Client: The target is a bacterial HicB-like antitoxin domain-containing protein: MRYLVVIEKGSDNYSAYLPDVPGCVAAGRTPEETLQLLAEALELHLEGLKEDGLPIPTPTSVANYIEIEHVSAG

The starting nanobody, numbered sequentially, is: QLQLVESGGGLVQAGGSLRLSCTASGSTALMGWFRQGPGKEREFVAVINVDSGSTYYVDSVKGRFTISRDNAKNTLYLQMNSLKSEDTAVYYCAAISASDYSRTYWGKGTRVTVSS

Consultant: Every structure and binding outcome here is a computational prediction, not a measurement.

Client: Binder S54 hydrogen-bonds to target E8. What does S54H do?

Consultant: Predicted binding is essentially unchanged, so the starting design remains the incumbent, our best so far. The mutant cannot be placed reliably, leaving the histidine's contacts unknown.

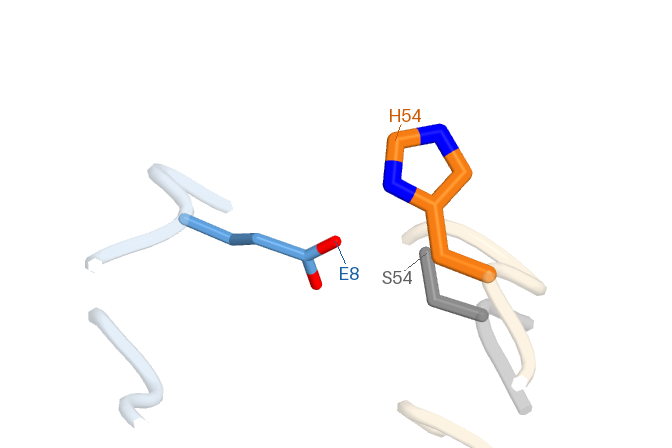
S54H beside target E8, with the old side chain gray, the new one orange and target residues blue. Dashes in these pictures mark polar contacts in a single prediction; the text follows the consensus of the predictions, so the two can differ.

Client: Binder Y56 grazes target L18, P19, P22 and G23. What about Y56D?

Consultant: The predicted effect is neutral, and Y56 stays. Aspartate only brushes target P22 and G23, while binder D51 loses both a hydrogen bond and a like-charge encounter with target D12. The tyrosine probably contributes little here.

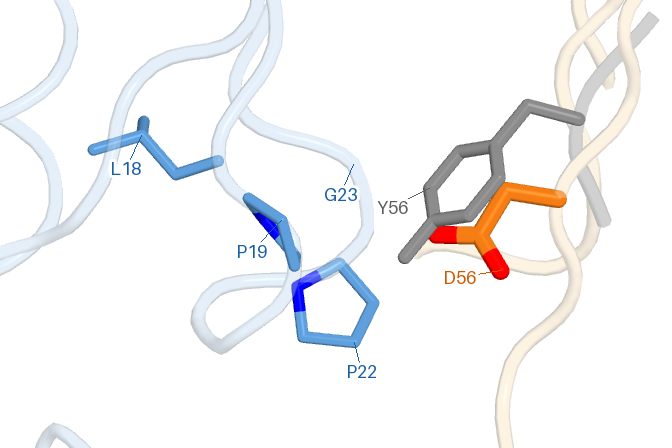
Y56D with target L18, P19, P22 and G23.

Client: And S54N, again replacing the serine bonded to target E8?

Consultant: Predicted binding holds level, and the replacement is not kept. Its geometry is uncertain, but both results at this position suggest that serine is dispensable.

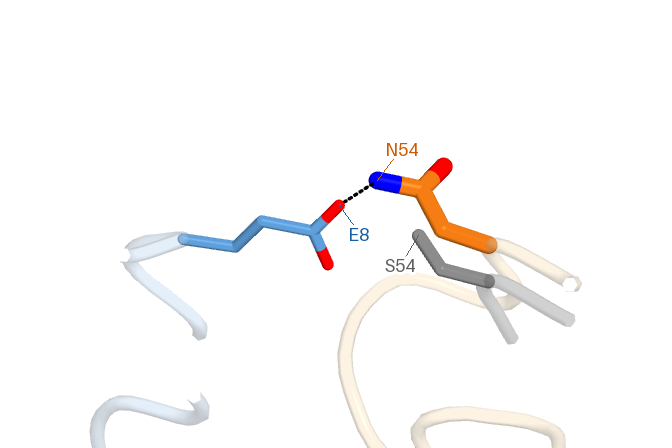
S54N beside target E8.

Client: Binder Y101 lies against target N13, A27, G28 and R29. How does Y101Q fare?

Consultant: This mutant is expected to be a weaker binder and is dropped. No dependable arrangement emerges, though glutamine plausibly lacks the ring's broad contact surface.

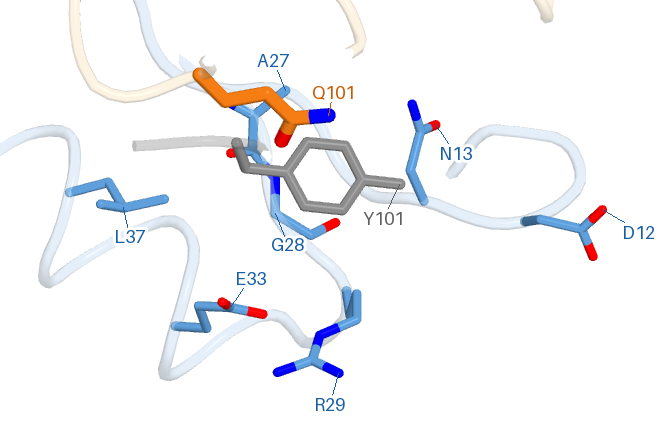
Y101Q with target N13, A27, G28 and R29.

Client: Binder D51 hydrogen-bonds to target N13 and the backbone of D12, close to that residue's negative charge. What happens with D51R?

Consultant: Predicted binding is reduced, so D51 stays. Reversing the charge might seem helpful, but without a trustworthy placement the contacts cannot explain the loss.

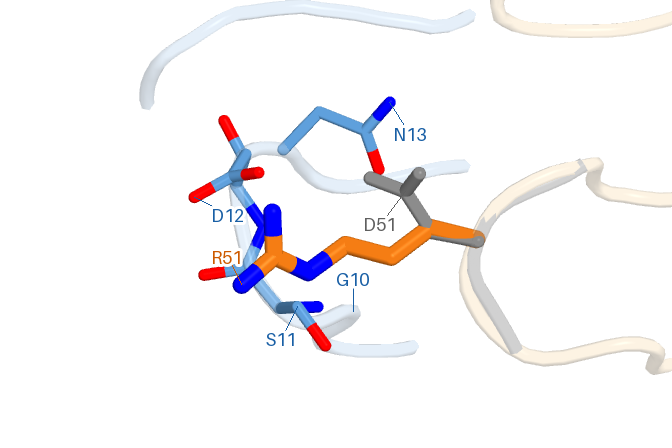
D51R overlaid on the incumbent's pose, near target G10, S11, D12 and N13.

Client: What if that aspartate beside target D12 and N13 becomes aromatic, with D51Y?

Consultant: There is no appreciable change in predicted binding, and the incumbent stands. Tyrosine rests against both residues, and binder S52 gains a hydrogen bond to target E8, perhaps offsetting the lost bonds.

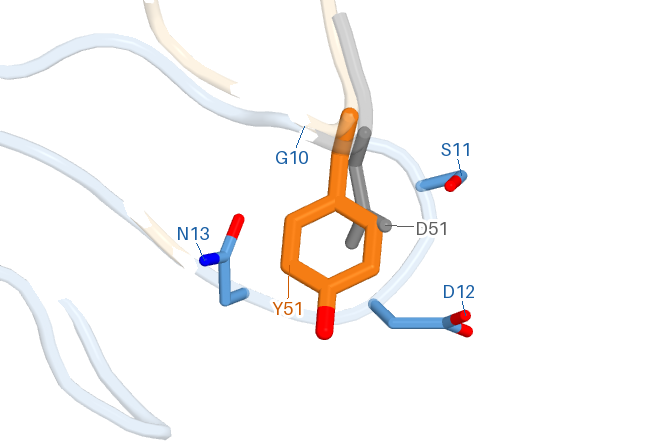
D51Y with target G10, S11, D12 and N13.

Client: Binder L30 sits on the target's V25, A26 and A27. What does L30W bring?

Consultant: It is expected to be a much stronger binder and becomes the incumbent. Tryptophan contacts target S15 and V25 and hydrogen-bonds to the A26 backbone. Its broad ring and NH donor probably suit these strands, where small side chains leave the backbone accessible. Binder D51 now bonds to target S11 instead of D12, binder I96 meets target V25, and binder Y101 bonds to target N13, while binder S54 loses its bond to target E8.

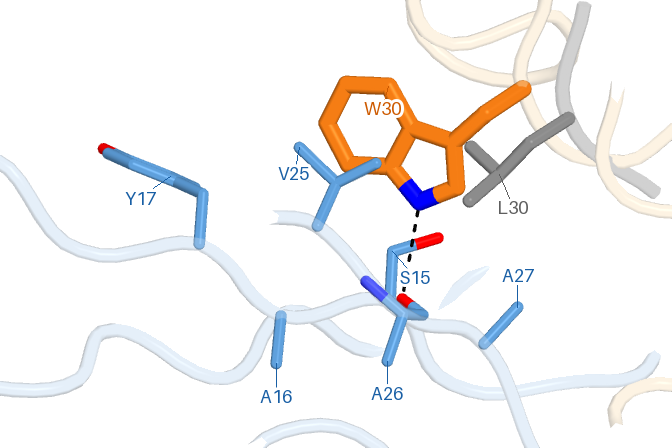
L30W with target S15, V25, A26 and A27.

Client: Binder Y56 now rests against target Y17. How about Y56R?

Consultant: Predicted binding is about the same, so Y56 remains. Arginine keeps that contact and hydrogen-bonds to the backbone of target L18 and P19. The cost of desolvating and ordering it may cancel those gains.

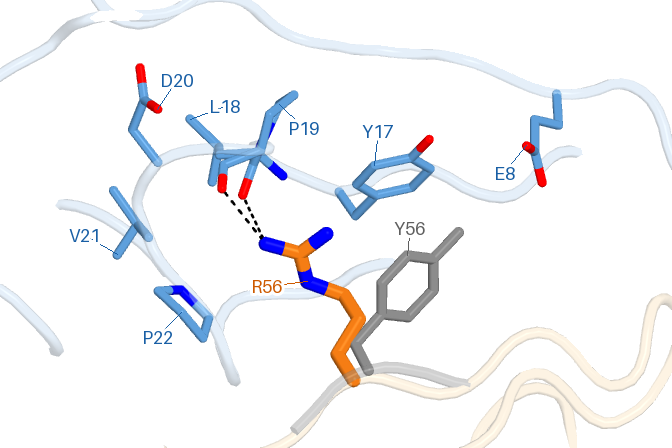
Y56R with target Y17, L18 and P19.

Client: Binder W30 engages target S15, V25 and A26, while binder D51 touches target G10 and bonds to S11. What about W30L with D51E?

Consultant: The predicted effect is strongly negative, and neither is kept. The mutant has no reliable placement. Losing tryptophan is the likely cause, given its earlier benefit, but glutamate's share is unknown.

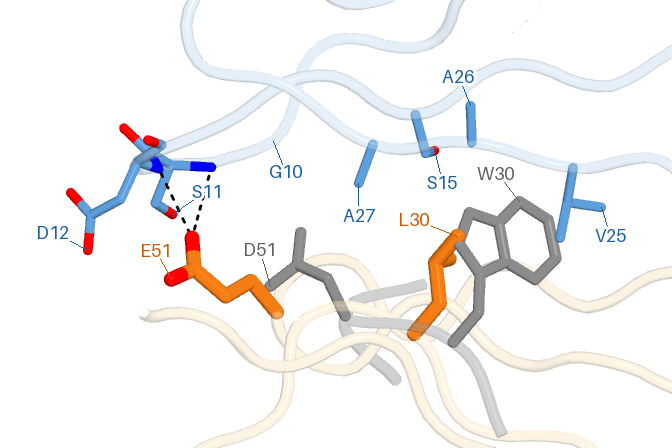
W30L and D51E with target G10, S11, S15, V25 and A26.

Client: And W30S with Y56L, replacing the rings on target S15, V25 and A26 and on target Y17, respectively?

Consultant: Predicted binding is greatly reduced, so the incumbent holds. The new contacts are uncertain. Serine probably cannot cover tryptophan's patch, although this pair does not separate the two effects.

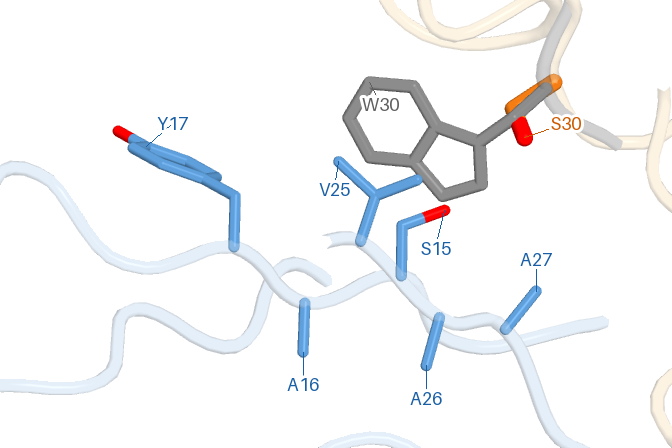
W30S overlaid on the incumbent's pose, with target S15, Y17, V25 and A26.

Client: Binder Y101 bonds to target N13 and covers A27, G28 and R29. What follows from Y101V?

Consultant: A far weaker binder is expected, and Y101 stays. Valine retains only target A27 and G28, apparently being too short to span the patch.

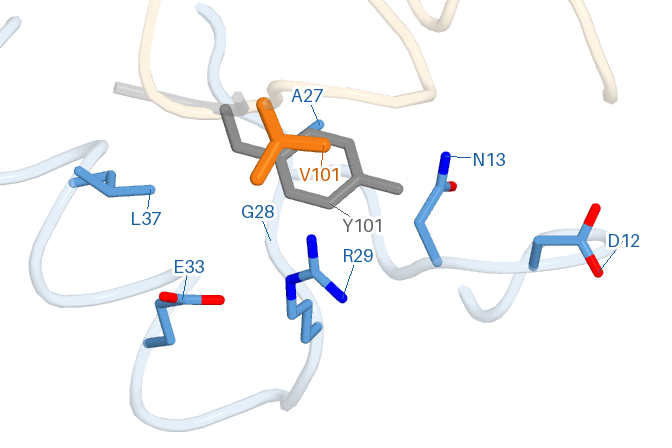
Y101V with target N13, A27, G28 and R29.

Client: Binder V47 contacts target V25, and binder S52 skims target E8. How do V47W and S52I do together?

Consultant: Predicted binding is improved, making this the incumbent. W47 lies against target G23 and V25 and hydrogen-bonds to the G23 backbone, while I52 meets target E8 and G10. Binder I96 loses contact with target A26. Broader coverage probably helps, but this mutant cannot apportion the credit.

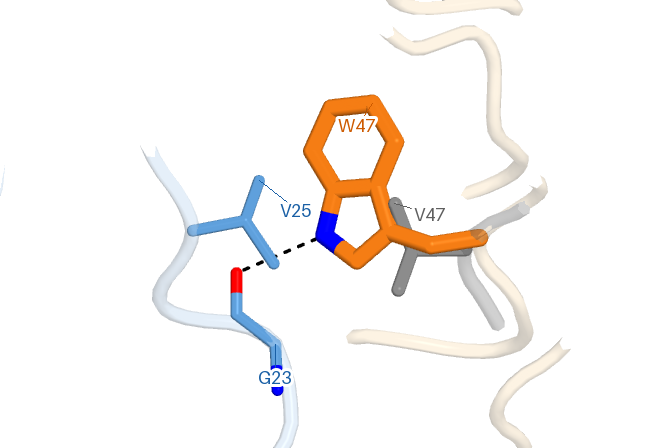
V47W with target G23 and V25.

Client: Binder W30 still engages target S15, V25 and A26. What does W30S do alone?

Consultant: Predicted binding is sharply reduced, so W30 is retained. The complex cannot be modelled with confidence, but this single replacement supports the idea that tryptophan is an anchor.

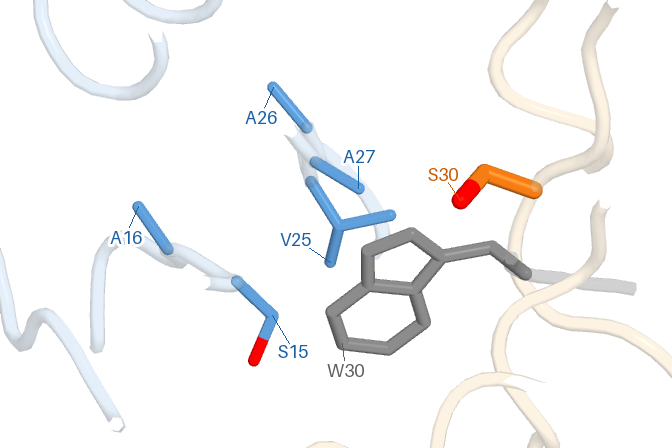
W30S with target S15, V25 and A26.

Client: Binder I96 leans on target V25. What about I96Y?

Consultant: The predicted effect is negative, and I96 stays. Tyrosine contacts target A26 and A27 instead, and binder W30 picks up target Y17. Leaving V25 may cost more than these additions repay, though the contacts do not settle it.

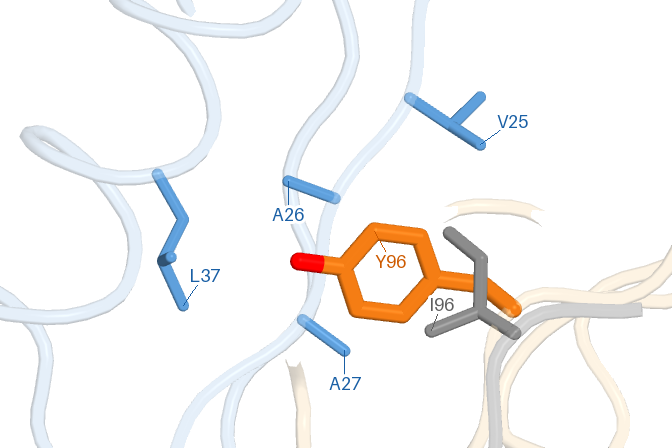
I96Y with target V25, A26, A27 and L37.

Client: How does Y56I fare, replacing the binder ring against target Y17?

Consultant: This mutant is expected to be a stronger binder and takes over as incumbent. Isoleucine keeps target Y17 and adds P22, suggesting that its compact, branched shape fits against those two rings.

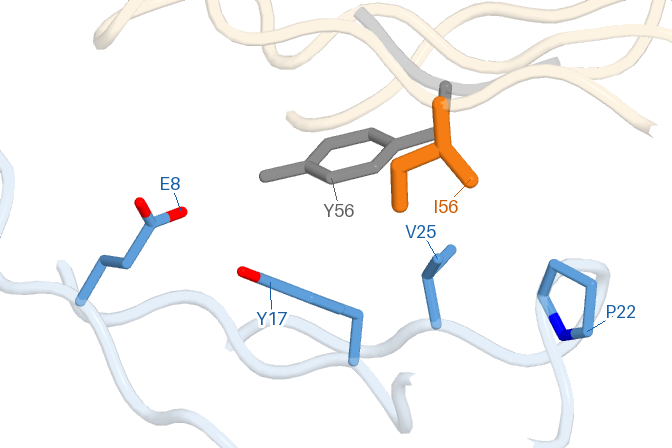
Y56I with target E8, Y17, P22 and V25.

Client: Binder D51 bonds to target S11's side chain and backbone, and binder Y101 covers target A27, G28 and R29. What about D51T with Y101T?

Consultant: The predicted effect is large and negative, so both are discarded. T51 scarcely reaches target S11. T101 contacts target A27 and G28 and bonds to the A27 backbone, but loses R29. Earlier results make the missing tyrosine a likely contributor, though either replacement could matter.

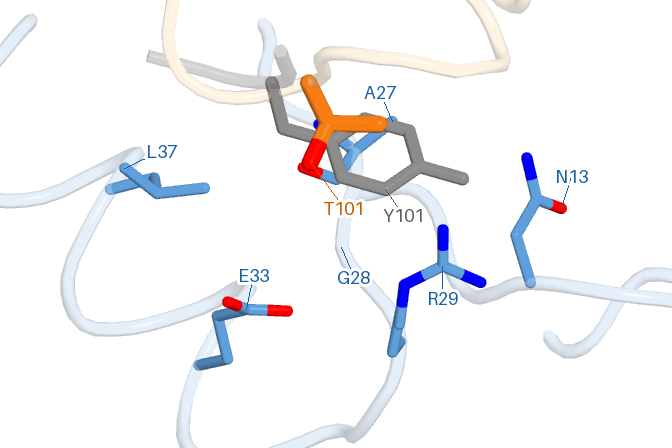
Y101T with target A27, G28 and R29.

Client: Binder W30 and W47 share target V25 and bond to the backbone of target A26 and G23, respectively. What happens with W30L and W47V?

Consultant: A much weaker binder is expected, and both tryptophans stay. L30 touches target S15, V25 and A26, and V47 touches V25, but both backbone bonds vanish, and binder I56 loses target P22. Gains by binder S54, I96 and Y101, at target E8, A26 and N13 respectively, apparently cannot compensate.

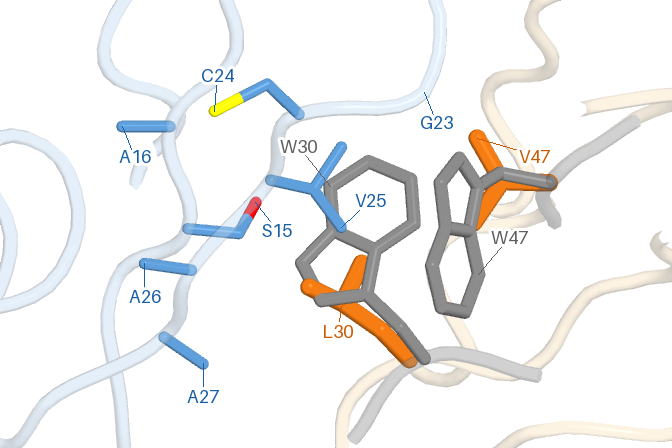
W30L and W47V with target S15, G23, V25 and A26.

Client: Which design is best overall?

Consultant: The one carrying L30W, V47W, S52I and Y56I, whose predicted binding is greatly improved over the start, with a confidently modelled interface: QLQLVESGGGLVQAGGSLRLSCTASGSTAWMGWFRQGPGKEREFVAWINVDIGSTIYVDSVKGRFTISRDNAKNTLYLQMNSLKSEDTAVYYCAAISASDYSRTYWGKGTRVTVSS

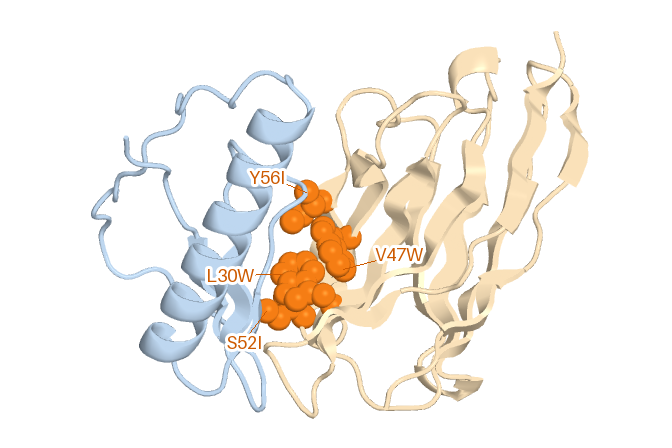
The final complex, with the target pale blue, the binder pale orange and side chains that differ from the start as orange spheres.

Client: What does this target want from a binder?

Consultant: The predictions favor broad aromatic side chains over the target's small strand residues. Binder W30 covers target S15 and V25 while bonding to the A26 backbone, and binder Y101 spans target A27 to R29. They also favor isoleucine at binder position 56, against target Y17 and P22, and at 96, against target V25. Binder W47 and I52 are supported as a pair.

Among the binder's polar positions, 54 tolerates histidine or asparagine in the starting design, and 51 accepts tyrosine as well as aspartate. Binder F44 against target P22 and G23, binder N49 bonded to target S15, and binder E41 near the like-charged target D52 remain untested.

The predictions argue against shrinking binder positions 30 or 101, placing arginine at 51, or putting tyrosine at 96. Extra hydrogen bonds alone do not ensure better predicted binding; they seem most useful on a side chain that also fits the surface.